Reshaping a nanobody against FAM136A

Our target is a roundworm protein from the Strongyloidoidea, identified by orthology as FAM136A: MEKEQKRMMIAVNDFVEQMEKKYFRGVQKTMFECSARCVSDNYSERENVEHCIDTCGNNLQRIQNYLKNELQTLQDQLSRCAMTAYDKAIQKHGKPKSHEDVKKVEKALNEQMPTCVDDHIALLPEIEKRFISDAYNNLQ

Our starting binder is this nanobody: QVQLVESGGGLVQAEGSLRLSCLVSGDFLSFATLGWYRQAPGKQREFVARIGFLDTTNYADSVRGRFTISKDNSKKTLYLQMGSLQPEDTAVYYCRLDFPRSYWGQGTQVTVSS

The two are predicted to dock like this:
Amino acid sequence: MEKEQKRMMIAVNDFVEQMEKKYFRGVQKTMFECSARCVSDNYSERENVEHCIDTCGNNLQRIQNYLKNELQTLQDQLSRCAMTAYDKAIQKHGKPKSHEDVKKVEKALNEQMPTCVDDHIALLPEIEKRFISDAYNNLQ
Amino acid sequence: QVQLVESGGGLVQAEGSLRLSCLVSGDFLSFATLGWYRQAPGKQREFVARIGFLDTTNYADSVRGRFTISKDNSKKTLYLQMGSLQPEDTAVYYCRLDFPRSYWGQGTQVTVSS
């Protein structure tokens, strides 16, 4: 259980690091350049300058929210896979009543979890494809 | 076999801060989502914040920017750092864990005075 959770965390952290380098950093740089132009206006009312700055962040917020939602969905899917593995172990060994029962269930769970994790790591390239088509390519 | 014990509640003045803790004990915790809910007198229990095993966080709009959820897996502890507290935040705060099924703590009272 803990080994497989760590393996999933490493894969997701590496994926997020790559997504930041490939897509997010450039959008963030553009946001800061846009904001700098907003504050260079010495003639507009304060409220208009504030609104200008707010709109500079729309693209970054859009792609951040998209990726956050995709990763939340992935987490929920993996949790359901883990719940299914638990239910199968309970069907085989019964509900644990002792430390020895817990060890049997844990062993059965540990046999199933590598597949759950592998299947969900394999979804990360598909998440990147949807991110590009649905969010990144649609930036203003 | 899963137990959740909240602590850190109390009385605090408006604009104050408080840190809630939830000690998680039990088996099979690695893929669980942990969260905080609250219930004010006469109201339904409402979502406050959650953190998944991928460290993605979600907040209710009413607490976004003021509250921070975090966890320490080595201590098996969930935290809620509450800042800029207002009287409307007065409630019993409950810890929740969702694996293998939904588990709730008994709650800890937070009271914010004006």
């Amino acid at each position: 259980m803990e080994k497989e959770q760590k393996r999933m965390m490493i894969a997701v952290n590496d994926f997020v690091e790559q997504m930041e380098k490939k897509y997010f950093r450039g959008v963030q740089k553009t946001m800061f350049e846009c904001s700098a132009r907003c504050v260079s206006d010495n003639y507009s009312e304060r409220e208009n300058v504030e609104h200008c700055i707010d709109t500079c962040g729309n693209n970054l917020q859009r792609i951040q929210n998209y990726l956050k939602n995709e990763l939340q969905t992935l987490q929920d899917q993996l949790s359901r896979c883990a719940m299914t593995a638990y239910d199968k172990a309970i069907q085989k060994h019964g509900k644990p009543k002792s430390h020895e029962d817990v060890k049997k269930v844990e062993k059965a769970l540990n046999e199933q979890m590598p597949t759950c994790v592998d299947d969900h790591i394999a979804l990360l390239p598909e998440i990147e494809k949807r991110f590009i088509s649905d969010a990144y390519n649609n930036l203003q | 076999q899963v137990q959740l014990v909240e602590s850190g509640g109390g009385l605090v003045q408006a604009e104050g801060s408080l840190r809630l803790s939830c000690l998680v004990s039990g088996d099979f915790l690695s893929f669980a989502t942990l969260g905080w809910y609250r219930q004010a007198p006469g109201k339904q229990r409402e979502f406050v914040a959650r953190i998944g095993f991928l460290d993605t966080t979600n907040y209710a709009d009413s607490v976004r920017g003021r509250f921070t959820i975090s966890k320490d897996n080595s201590k098996k502890t969930l935290y809620l750092q509450m800042g800029s507290l207002q009287p409307e935040d007065t409630a019993v705060y409950y810890c929740r864990l969702d694996f293998p099924r939904s588990y709730w703590g008994q709650g800890t009272q937070v009271t914010v005075s004006s």

The site is mostly helical. From the binder's CDR1, F28 lies against target Y86, V105, E106 and L109, and F31 against M1, E4, Q5, L78, A82 and M113. CDR2 gathers around target Q75, while CDR3 meets A82, M83 and Y86. Numbering is sequential along each chain, not by an antibody scheme.

The structures and the shifts in binding are all predicted, never measured. Each trial changes the best binder so far, which we call the template.

Trial 1 combines F28D, G52S and F53L, and versus the template, this variant is predicted to bind far worse. No reliable pose emerges. G52 only grazed target Q75, but F28 had a largely hydrophobic patch, and F53 rested on target Q75 and L78. Losing those rings may be costly, though we cannot separate the changes.

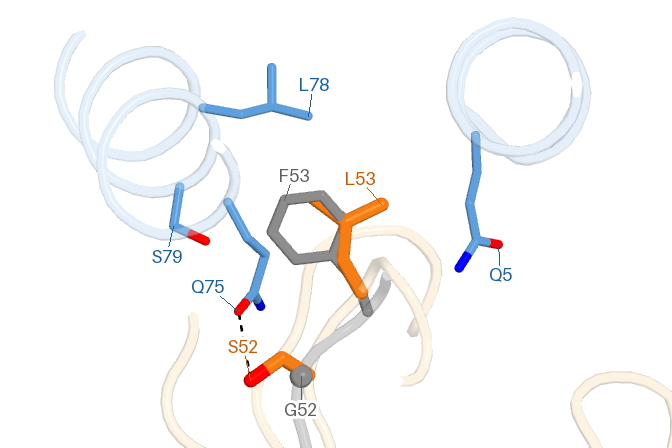
F53L and G52S beside target Q5, Q75, L78 and S79, with old side chains gray, new ones orange and target residues blue. The close-ups each come from a single predicted structure, whose polar contacts are dashed; some don't hold up in repeat predictions, and the text doesn't count them.

In trial 2, the T33N variant is a better predicted binder than the template. Threonine hardly reached target Q75, whereas the asparagine amide hydrogen-bonds to both Q75 and S79, which plausibly helps in this setting. We carry T33N forward.

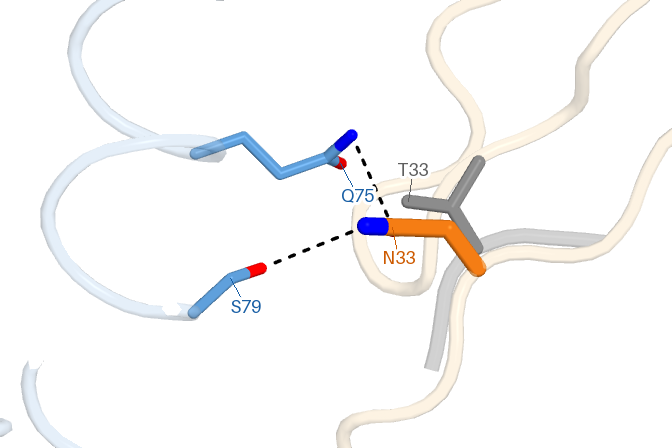
T33N with target Q75 and S79.

Trial 3 brings F28R, F53V and D98I, and the modelled association is far weaker than the template's. R28 forms a salt bridge with target E106 but gives up the ring's packing. V53 loses target S79 and its backbone hydrogen bond to Q75, while position 98 only brushes M83 either way. The salt bridge seems poor compensation, but no single change can be blamed.

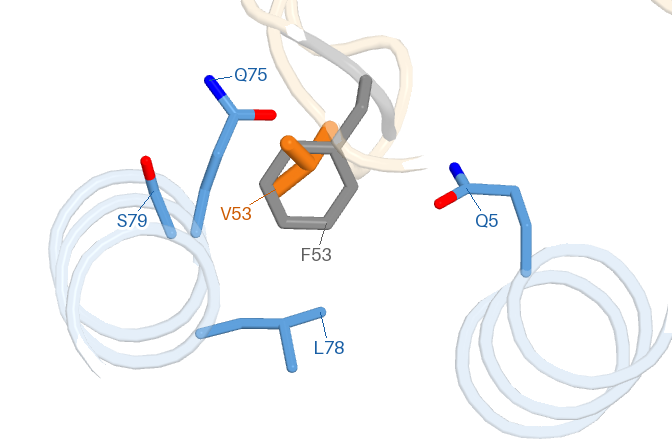
F53V with target Q5, Q75, L78 and S79.

In trial 4, the binder bearing L54F is expected to stick far less well than the template. The ring keeps leucine's contacts with target M8, M9 and Q75 and adds V12, L74 and L78. Nearby, binder F53 loses its backbone hydrogen bond to target Q5, and binder D55 leaves M9. The loop may struggle to accommodate the ring here, but the contacts hardly explain so large a drop.

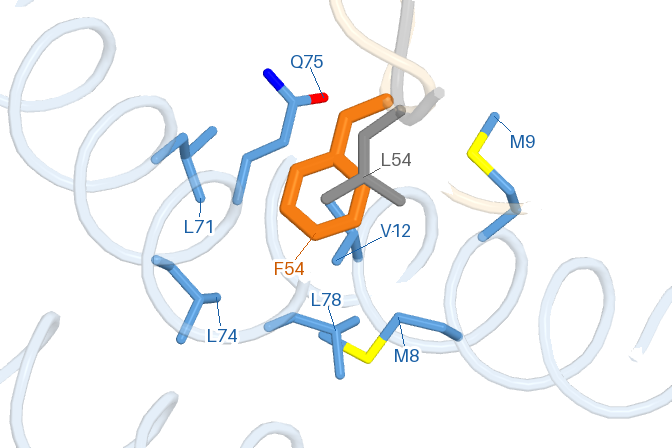
L54F among target M8, M9, V12, L71, L74, Q75 and L78.

Trial 5 is F31H, and the predicted binding outlook is strongly negative. The variant finds no dependable pose. Histidine is still a ring, but a smaller and more polar one, probably ill suited to the greasy surface of target M1, L78, A82 and M113.

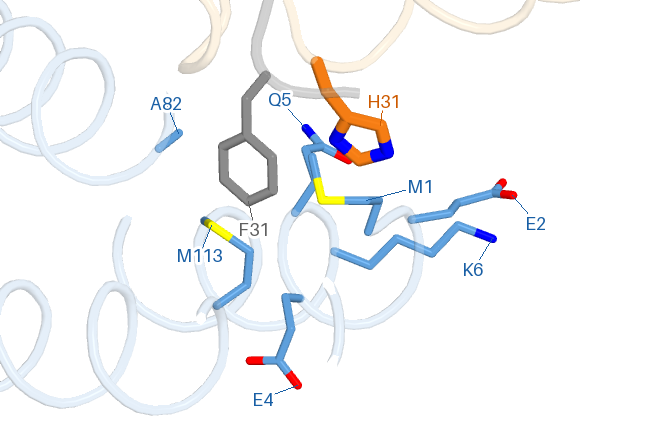
F31H, laid onto the earlier design's pose, with target M1, E2, E4, Q5, K6, A82 and M113.

Trial 6 modifies the binder through D27L, F31D and T57F, and its computed affinity falls steeply. Again there is no trustworthy pose. Previously, D27 touched target V102 and the T57 backbone bonded to target K68. A charge in F31's hydrophobic seat is a natural suspect, given trial 5, although the other changes may contribute.

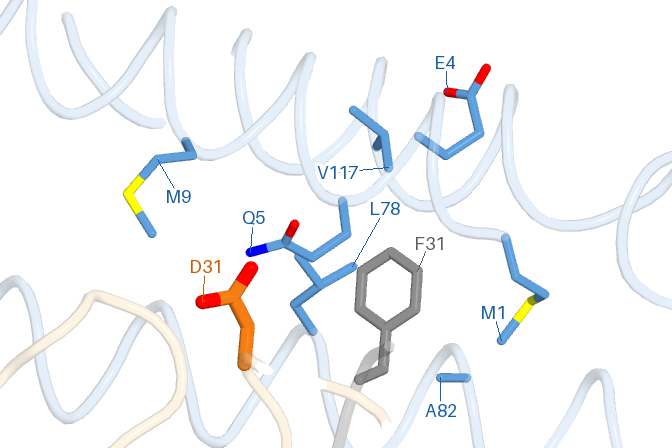
F31D, laid onto the earlier design's pose, with target M1, E4, Q5, M9, L78, A82 and V117.

Trial 7 is R50P, which is predicted to bind worse than the template. Arginine made a salt bridge with target D76, and proline makes no lasting contact. Proline also restricts the backbone and cannot donate a hydrogen bond, so the cost could lie in CDR2's shape as well as the lost charge.

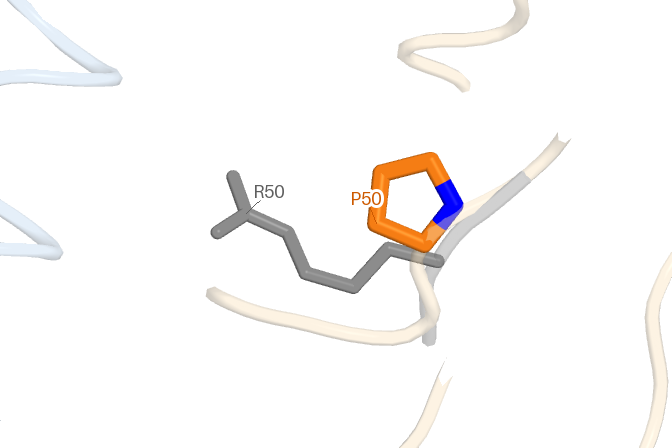
R50P, with the old binder laid onto the new pose and no target residue close enough to draw.

In trial 8, the S30Y variant is about as good a predicted binder as the template. Serine touched target M1 and Q5 and hydrogen-bonded to the E2 backbone. Tyrosine keeps those neighbors, both packing against E2 and bonding to it. There seems to be room for bulk but little reward, and S30 stays.

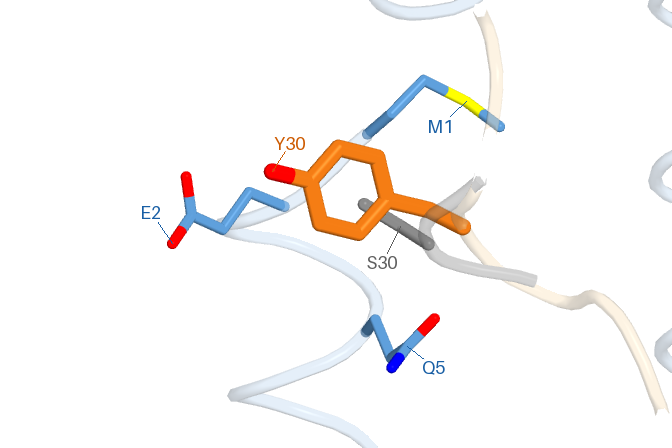
S30Y with target M1, E2 and Q5.

With L54T, in trial 9, the modelled hold on the target is weaker than the template's. Threonine adds a hydrogen bond to target Q75 but loses leucine's packing on M8, M9 and Q75. Those methionines apparently want more nonpolar surface than this short, polar side chain offers.

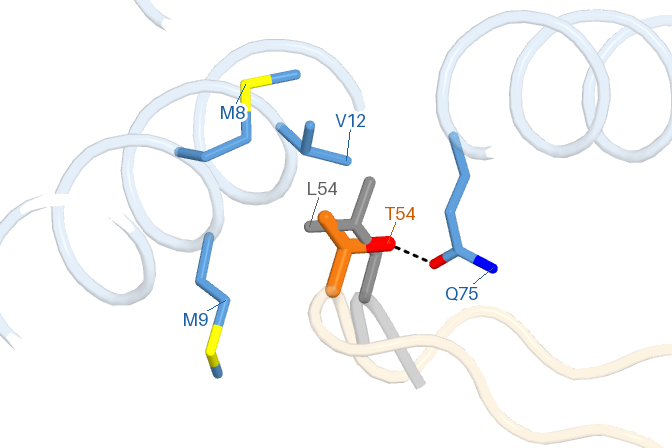
L54T with target M8, M9, V12 and Q75.

In trial 10, the binder bearing F99W is expected to stick far less well than the template. Tryptophan retains target M1, A82 and M83 but loses Y86, and binder L54 shifts from target M8 toward V12. The larger ring may seat poorly, though these modest shifts leave the size of the loss unexplained.

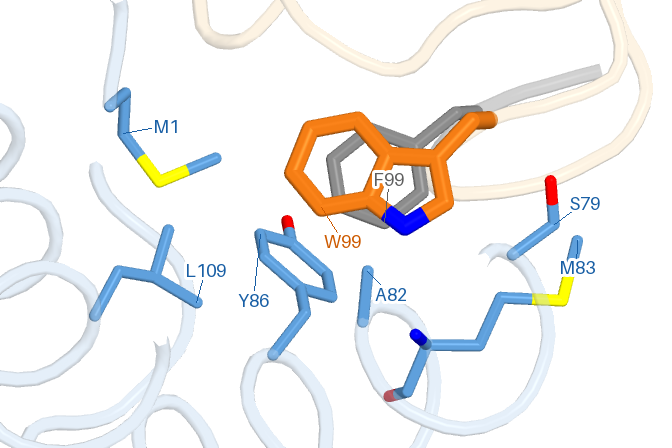
F99W with target M1, S79, A82, M83, Y86 and L109.

Trial 11 joins A32G, L54F and T56I, and the predicted outlook for binding is positive. Position 32 has no stable target contact before or after. F54 extends leucine's reach to target V12 and L74. I56 trades threonine's hydrogen bonds to target Q72 and Q75 for packing on K68, L71 and Q72. Meanwhile, binder N58 gains a hydrogen bond to Q72, N33 loses its bond to S79, and R50 loses its salt bridge.

Remember that L54F alone fared badly. Glycine's flexibility or isoleucine's packing may let the ring settle, but we cannot say which. All three changes enter the template.

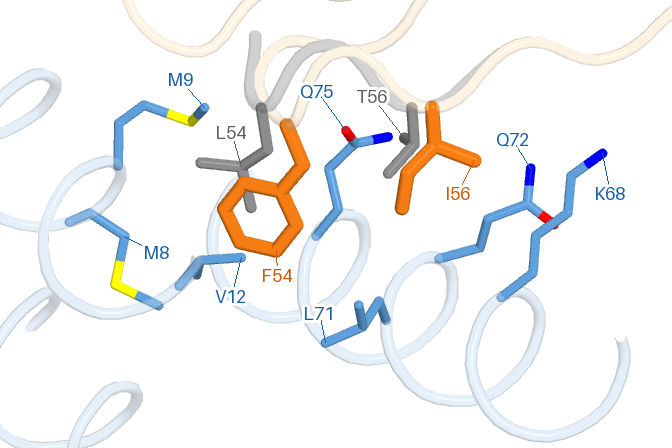
L54F and T56I with target M8, M9, V12, K68, L71, Q72 and Q75.

Trial 12 introduces N58A, and computed affinity drops sharply. Alanine cannot keep the hydrogen bond to target Q72, and over in CDR1, binder F28 loses target V102, V105 and E106. That distant effect suggests a shift in how the whole binder sits.

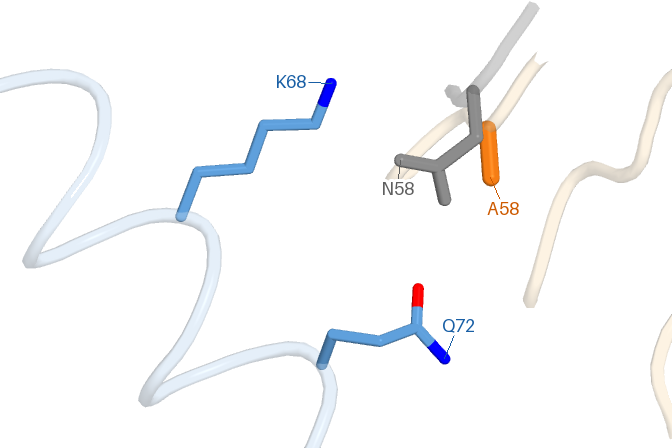
N58A with target K68 and Q72.

Trial 13 is N33T, and versus the template, it is predicted to bind better. Both residues now hydrogen-bond to target Q75, and binder R101 gains a salt bridge with target D87. This reverses trial 2, perhaps because asparagine no longer has its S79 bond to offer. Binder N58 also loses its bond to Q72, so that bond alone is unlikely to explain trial 12. We keep T33.

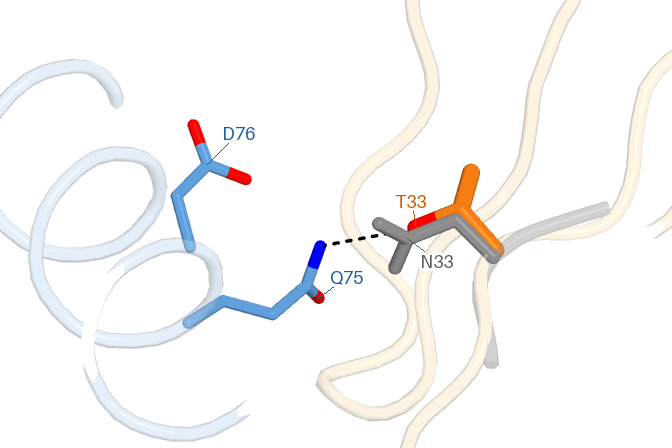
N33T with target Q75 and D76.

In trial 14, the D55F variant is a far worse predicted binder than the template. Aspartate only skimmed target M9, while phenylalanine packs against it and bonds through its backbone to Q75. However, binder S30 loses its packing on target Q5, and F31 on E4 and Q5. The local gain may come at the price of displacing CDR1.

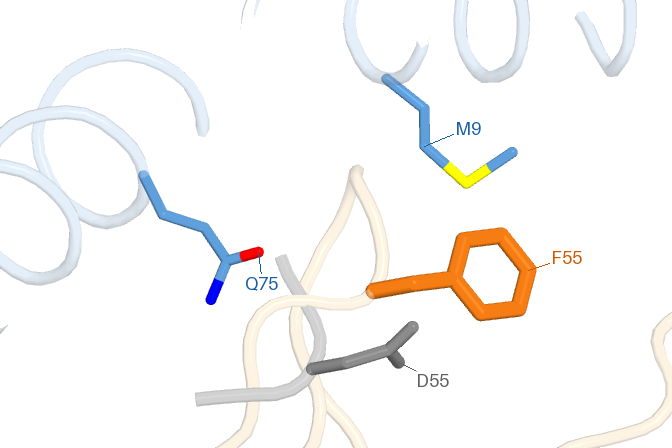
D55F with target M9 and Q75.

With I56V, in trial 15, the modelled association is weaker than the template's. The shorter valine keeps target L71 and Q72 and picks up Q75, but no longer reaches K68. CDR1 loses the same contacts as in trial 14, so isoleucine's extra carbon may help hold the binder in position. I56 stays.

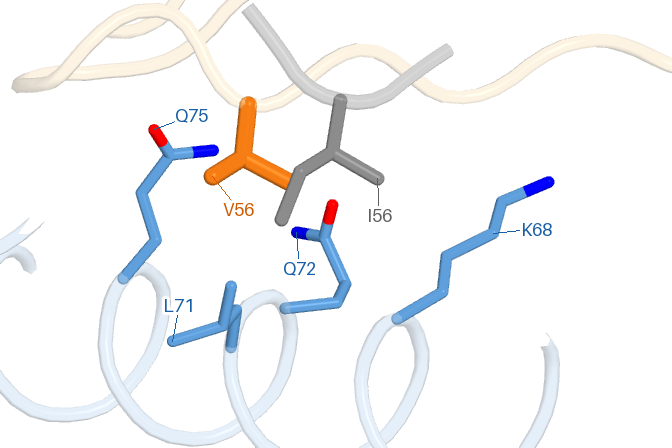
I56V with target K68, L71, Q72 and Q75.

The best design overall comes from trial 13. It differs from the start by A32G, L54F and T56I, has a confidently modelled interface, and is predicted to bind far better: QVQLVESGGGLVQAEGSLRLSCLVSGDFLSFGTLGWYRQAPGKQREFVARIGFFDITNYADSVRGRFTISKDNSKKTLYLQMGSLQPEDTAVYYCRLDFPRSYWGQGTQVTVSS

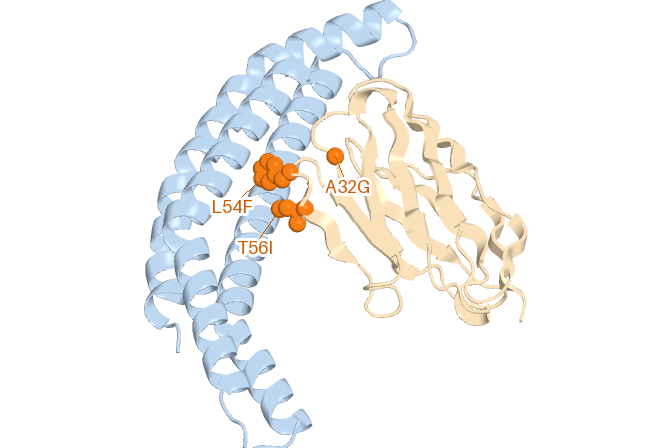
The whole final complex, with the target pale blue, the binder pale orange and side chains that differ from the start as orange spheres.

So what does this target want? The predictions favor a broad hydrophobic face. On the binder, that means F31 against target M1, L78, A82 and M113, and F99 against M1, A82 and M83. F28 near target Y86 and L109, and F53 on L78, also look worth keeping, though they were only changed in combinations. Position 54 favors a hydrophobic side chain for target M8 and M9, with phenylalanine preferred only alongside G32 and I56. At 56, isoleucine suits target K68 and L71 better than valine does.

Around that face, the predictions favor a small hydrogen-bonding residue at binder position 33 for target Q75, and retaining R50, D55 and N58. Binder R101 pairs with target D87, and position 30 tolerates serine or tyrosine. They argue against polar or charged replacements for the packing residues, proline at 50, phenylalanine at 55 and tryptophan at 99. Above all, extra contacts do not guarantee stronger predicted binding, so judge each change together with its neighbors.